Tuning an antibody Fv against a bacterial SCP orthologue domain

How does an antibody grip a surface of exposed strands and loops, where acidic and basic side chains lie close together among small nonpolar patches? It must match each charge without repelling its neighbors, and replace the water it strips from the backbone. That is the problem at this site on a bacterial SCP orthologue domain-containing protein from Actinomycetes.

Target sequence: MARRRISPEDGRAALAAAGPDAPRTTTATAVRYTLEELAERVPGNSVEVRVPPFGVTQCVPGPRHTRGTPPNVVETDAATWLELVTGRSTWAEATAAGKVSASGLRADLTEWLPLFPGS

Starting antibody: VH: QVQLVQSGAEVKKPGASVKVSCKASGYTFTDYLINWMRQAPGQGLEWMGWIAPAKEFTTYADKFQGRVTFTLDTSISTAYMELSRLRSDDTAVYYCAREPFSPFSKYFDYWGQGTLVTVSS VL: DVVMTQSPLSLPVTLGQPASISCRSSQSLVSSNGNTYLHWYLQKPGQSPQLLIYLASKLASGVPDRFSGSGSGTDFTLKISRVEAEDVGVYYCMQALTSSYTFGQGTKLEIK

In silico complex, binder last:
């Protein structure tokens, strides 16, 4: 059963509606849409990005271009991820606050965030 | 009652393929990753990779890349592992296990009963 | 891949006595969030593995408090304060820090 890509219309609406009190389905759509956007803007297999329980993707070109295991892994919860992609928090701030799990030499998304500033 | 029930033992010849099923019950299937491990007779555990039901995203251990495929059917809460071009050193018990897809976890809390796959001439 | 090395590989223990199993990783298992991605499993004879300890020191649900885990960085220890007959089996450590999970070789615990 193949999953459809989230339309920009649905994704941006979910992102605009996301917040601490948003329904789970709104948060899930916002997370999945923004992960899809990251993978599209920065295609590659060198970084695994996890946002439990809603989504996971691979992105960023690098020394490993295979479909095997990525050398870098990052993980955040949904609230932190949505703050990062909208620019309400920076990678440095979230990392210093202990809100990001990062493993690997290139497990740093600073260059590509935010995806949707001002949202 | 969380359960992972795997398909029965298989005997295969070298060069064939095998497909092992893992049917989940007692929990929300899409909230968990399914990991696959194997254990050769008298040997330790070896991780093969995982599949995320919520987008069918997969990760395969480098050793198995190109020979293993994970699939799933969410309508019956079942995951599948297919291993191709079998050789005698693929003889092992194959396990599925669920991994909570929750922040800061990455452990296997429930395992299937195992499926013995024997590869012999 | 991160290499996980267990010692001893075979551990005969007198019933009622303590036991200690060591696990060492080829790199630190501490993530930037401060968590240590080291887990312990027990595989009893003829059974599937079961989770004992996660994140180095947290007991899984239903695991007796005679089990404990400790360690820092690359060196980890599983302890059983008083071994019971039901503790027989093979103990595995596993790292989950990296995208490629790896197990130790296993430690077989037996009653003398």

All structures and changes in binding described here are predicted, not measured. Numbering is sequential along each chain, rather than by an antibody scheme. Each step alters the best design so far and is compared with it, and only substitutions that rank better carry forward.

1. Q: What does heavy-chain K55E, a charge reversal in CDR-H2, do? A: It ranks better and is kept. Lys55 forms a salt bridge with target Glu36, whereas Glu55 only brushes target Arg32, Phe54, Gly55 and Val56. An acid may suit the neighborhood of Arg32, though such light contacts do not fully explain the gain.

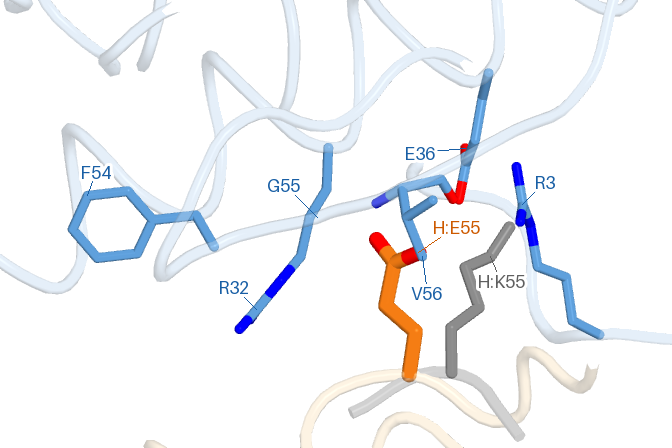
Heavy-chain K55E, with the old side chain gray, the new one orange, and target residues including Arg32 and Glu36 blue. Throughout, dashed lines are the polar contacts of just the one model drawn; the text follows the consensus of the predictions, so the two can differ.

2. Q: How does light-chain S31L, in CDR-L1, fare? A: It ranks far worse. Ser31 hydrogen-bonds to target Ser101 and the backbone of Ala102. Leucine is bulkier and has no hydroxyl for these bonds, a plausible cause, but the variant cannot be placed reliably on the target.

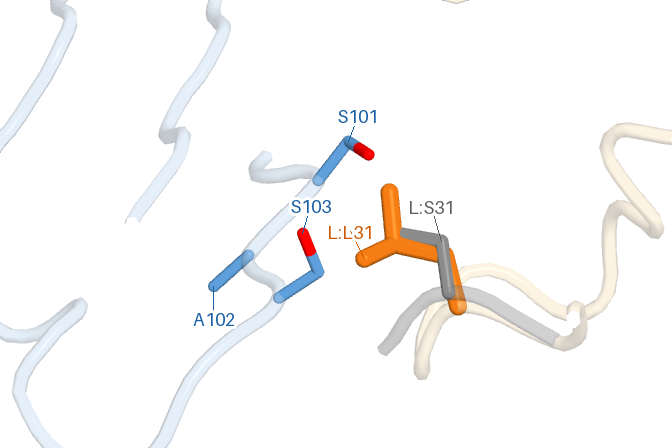
Light-chain S31L, overlaid on the earlier pose, with target Ser101, Ala102 and Ser103.

3. Q: What follows when light-chain S99K puts a positive charge in CDR-L3? A: The substitution is computed to be strongly unfavorable. Ser99 only grazes target Glu48 and Val73 at this stage, and the lysine variant has no dependable binding geometry. A long side chain may not fit, but the contacts leave the cause open.

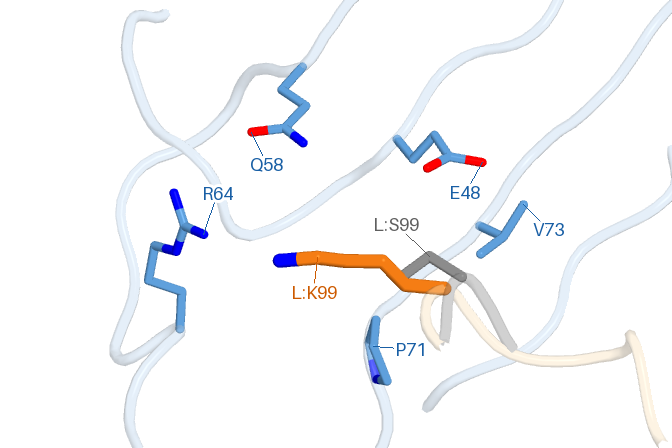
Light-chain S99K, overlaid on the earlier pose, with target Glu48, Arg64 and Val73.

4. Q: What about heavy-chain W50D and F57Y together in CDR-H2? A: The pair ranks far worse. Trp50 rests against target Val56, while Phe57 covers target Met1, Val56, Thr57 and Gln58. The variant's placement is uncertain. Making this aromatic cover more polar probably costs nonpolar contact, though neither substitution can be blamed alone.

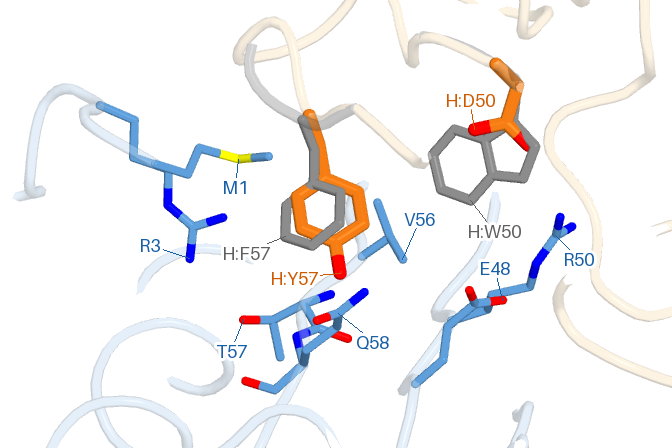
Heavy-chain W50D and F57Y, overlaid on the earlier pose, with target Val56, Thr57 and Gln58.

5. Q: Heavy-chain E99Q turns a CDR-H3 acid into an amide; what is the result? A: It is computed to be very unfavorable. The salt bridge from Glu99 to target Arg50 dwindles to a glancing contact. Elsewhere, new hydrogen bonds to target Arg5 and Thr69 come with lost contacts at Asp77 and Ala102. Since glutamine is nearly the same size, the charge appears to be what matters.

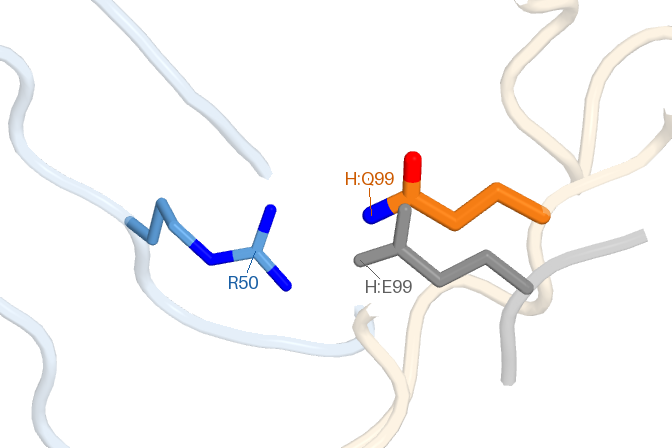
Heavy-chain E99Q with target Arg50.

6. Q: Where does heavy-chain P103E, also in CDR-H3, rank? A: It ranks worse. Pro103 lies against target Pro52 and Asp77, while Glu103 scarcely reaches target Glu75, and heavy-chain Phe104 loses its backbone hydrogen bond to that residue. Proline may hold the loop in shape, and an acid here may also be repelled by the target's acids.

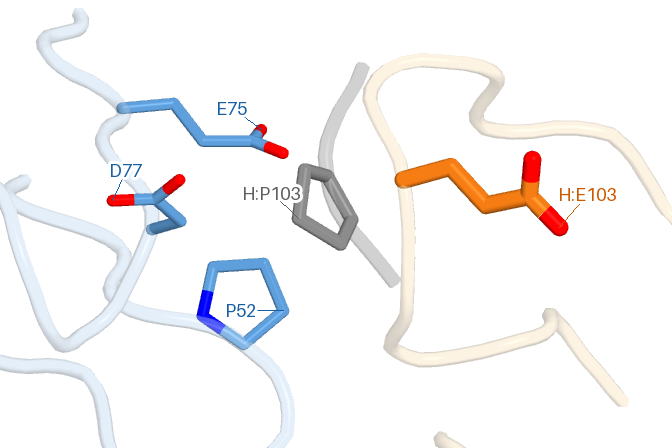
Heavy-chain P103E with target Pro52, Glu75 and Asp77.

7. Q: And heavy-chain S102E, one position earlier? A: This is computed to be favorable and carries forward. Serine and glutamate alike make only faint contact with target Pro52 and Glu75, so local contacts do not explain it. Light-chain Tyr37 gains a hydrogen bond to target Ser101, suggesting an indirect effect on how the antibody sits.

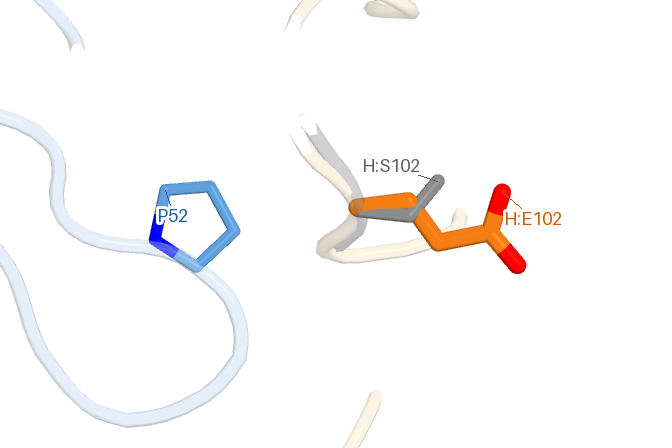
Heavy-chain S102E with target Pro52.

8. Q: What is the effect of heavy-chain T59H in CDR-H2? A: The variant ranks far worse. Thr59 sits against target Thr69; histidine gives that up and merely skims target Glu48 and Gln58. Heavy-chain Trp47 and Asp62 also lose their contacts with Thr69, and heavy-chain Phe57 leaves Gln58. Although light-chain Thr98 gains contact with target Pro71, the larger ring seems to unsettle a whole cluster.

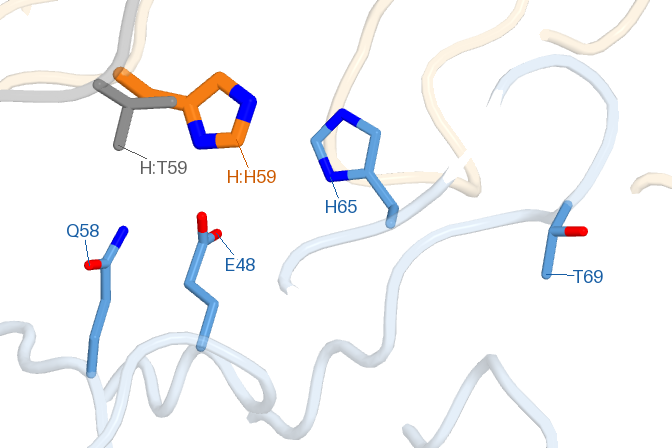
Heavy-chain T59H with target Glu48, Gln58 and Thr69.

9. Q: How do heavy-chain D31P in CDR-H1 and E55K in CDR-H2 do together? A: They are computed to be strongly unfavorable. Asp31 forms a salt bridge with target Arg24, and Glu55 by now hydrogen-bonds to the backbone of target Gly55. Neither replacement keeps a consistent contact. Step 1 suggests that returning to lysine contributes, but the proline's share is not isolated.

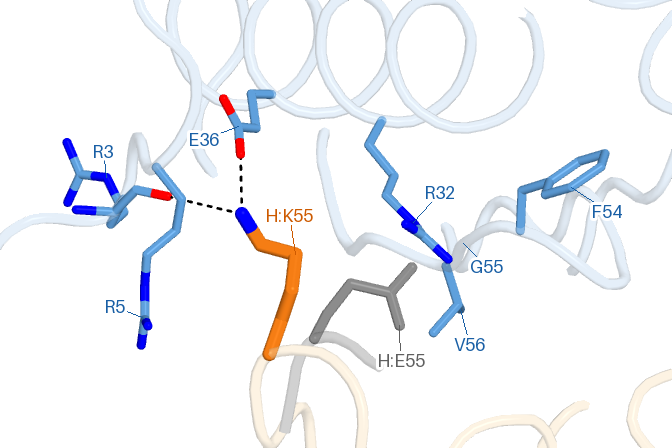
Heavy-chain E55K with target Arg32, Glu36 and Gly55.

10. Q: What happens when light-chain N33Q lengthens a CDR-L1 amide by one carbon? A: It ranks far worse. Asn33 contacts target Gly98 and Ser101. Gln33 looks well placed, hydrogen-bonding to the Gly98 backbone and touching Val100 and Ser101. However, heavy-chain Asp62, Pro103 and Phe104 lose interactions with target Thr69, Asp77 and Glu75, respectively. The extra length may buy a local bond by shifting the wider interface.

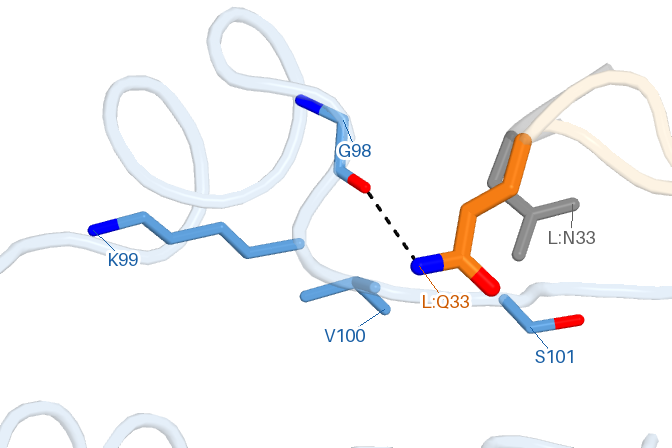
Light-chain N33Q with target Gly98, Val100 and Ser101.

11. Q: What comes of pairing heavy-chain A52L in CDR-H2 with K106R in CDR-H3? A: The pair ranks better, and both are kept. Ala52 hardly reaches target Val56, whereas leucine fits against both Gly55 and Val56. Arg106, like the lysine, lies near the positive target Arg50, but adds a salt bridge to target Glu75. The light chain gains contacts with target Val100 and Ser103 and loses a hydrogen bond to Ala102. Fuller packing, the new charge pair, or both could be responsible.

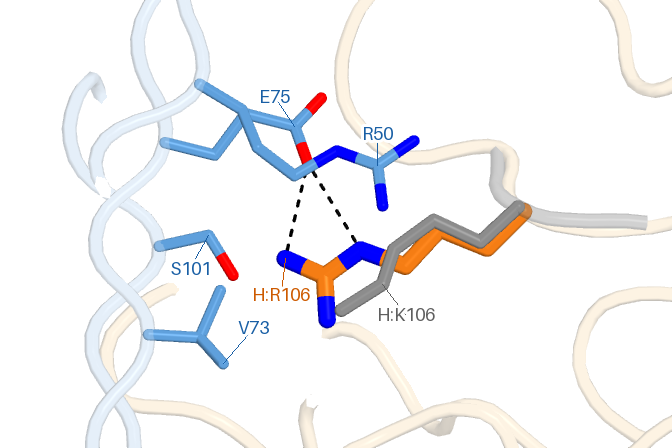
Heavy-chain K106R with target Arg50 and Glu75.

12. Q: How does heavy-chain P103H in CDR-H3 compare? A: It is computed to be very unfavorable. Proline's close fit with target Pro52 and Asp77 gives way to marginal contact with Pro52 and Glu75. Heavy-chain Phe104 picks up target Pro52 but loses Ser101 and its backbone hydrogen bond to Glu75. Both replacements of Pro103 break that bond, supporting a role for proline in shaping the loop.

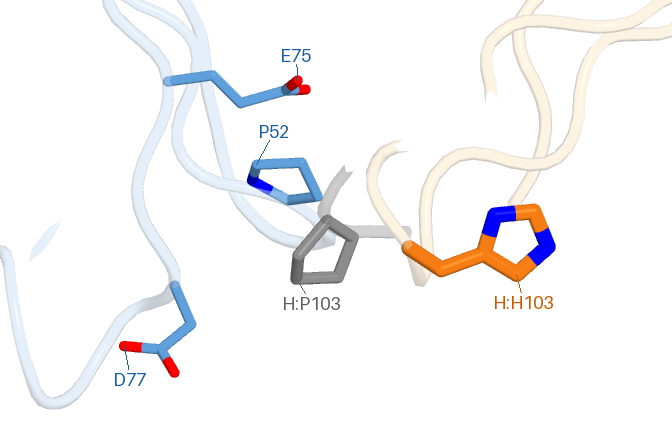
Heavy-chain P103H with target Pro52, Glu75 and Asp77.

13. Q: What does shortening a CDR-L3 side chain with light-chain L97V do? A: It ranks about the same, so leucine stays. Valine loses the packing against target Ser103 but keeps the backbone hydrogen bond to it, while light-chain Ser31 gains packing against target Ser101. The backbone may matter more here than side-chain length.

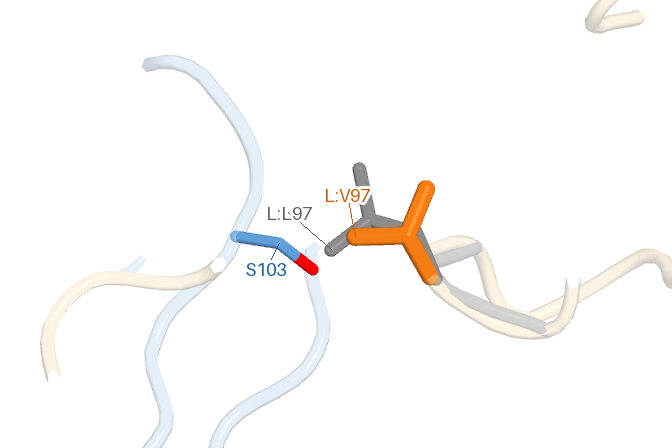
Light-chain L97V with target Ser103.

14. Q: What about heavy-chain L52V in CDR-H2 with S105Y in CDR-H3? A: This combination ranks worse. Val52 retains target Val56 but no longer covers Gly55. Ser105 lightly touches target Glu75, and tyrosine finds no lasting partner. Elsewhere, packing against target Arg32, Thr69 and Val100 is reduced, despite gains at Glu48 and Ala102. Valine's shorter reach or tyrosine's bulk could explain the result; the two are not separated.

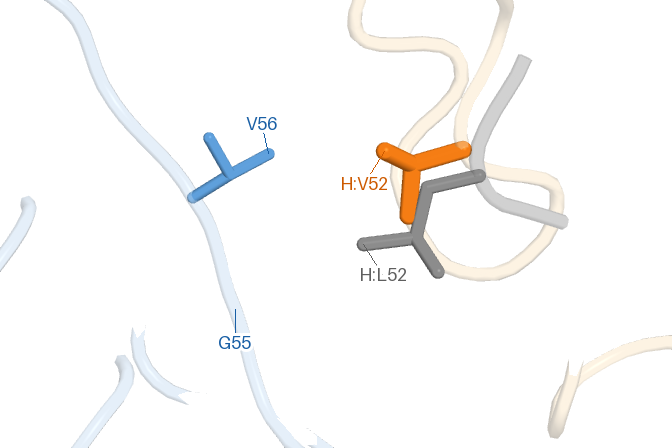
Heavy-chain L52V with target Gly55 and Val56.

The best design overall comes from step 11 and carries heavy-chain A52L, K55E, S102E and K106R. It ranks far better than the start, and its interface is predicted with confidence.

Final antibody: VH: QVQLVQSGAEVKKPGASVKVSCKASGYTFTDYLINWMRQAPGQGLEWMGWILPAEEFTTYADKFQGRVTFTLDTSISTAYMELSRLRSDDTAVYYCAREPFEPFSRYFDYWGQGTLVTVSS VL: DVVMTQSPLSLPVTLGQPASISCRSSQSLVSSNGNTYLHWYLQKPGQSPQLLIYLASKLASGVPDRFSGSGSGTDFTLKISRVEAEDVGVYYCMQALTSSYTFGQGTKLEIK

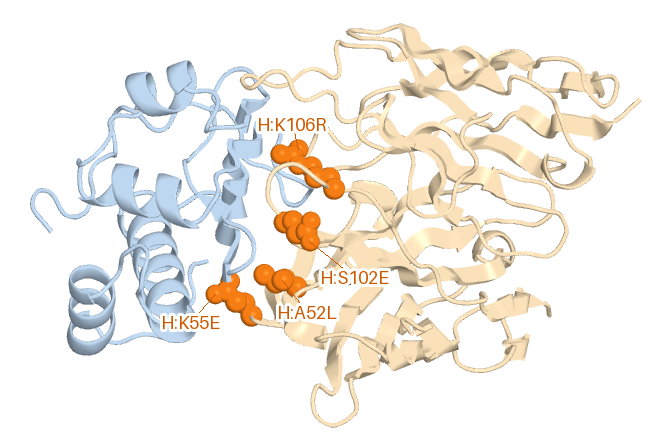
The final complex, with the target pale blue, the antibody pale orange, and side chains that differ from the start as orange spheres.

What does this target want from a binder? The predictions favor charges matched locally. In the final model, heavy-chain Asp31, Glu55 and Glu99 pair with target Arg24, Arg32 and Arg50, and heavy-chain Arg106 pairs with target Glu75. Single substitutions support the acids at 55 and 99, while 31 and 106 change only in pairs. Glutamate is also favored at heavy-chain 102, for less clear reasons.

Around target Gly55 and Val56, the favored design offers nonpolar cover from heavy-chain Trp50, Leu52 and Phe57. In CDR-H3, Phe101 and Phe104 add aromatic packing on either side of the rigid Pro103. Compact polar residues are preferred at heavy-chain Thr59, beside target Thr69, at light-chain Ser31 and Asn33, beside target Ser101, and at light-chain Ser99.

The predictions argue against enlarging those compact residues, neutralizing heavy-chain Glu99, replacing heavy-chain Pro103, or making the CDR-H2 aromatic pair more polar. They also caution against any new local bond that comes at the expense of contacts across the rest of the interface.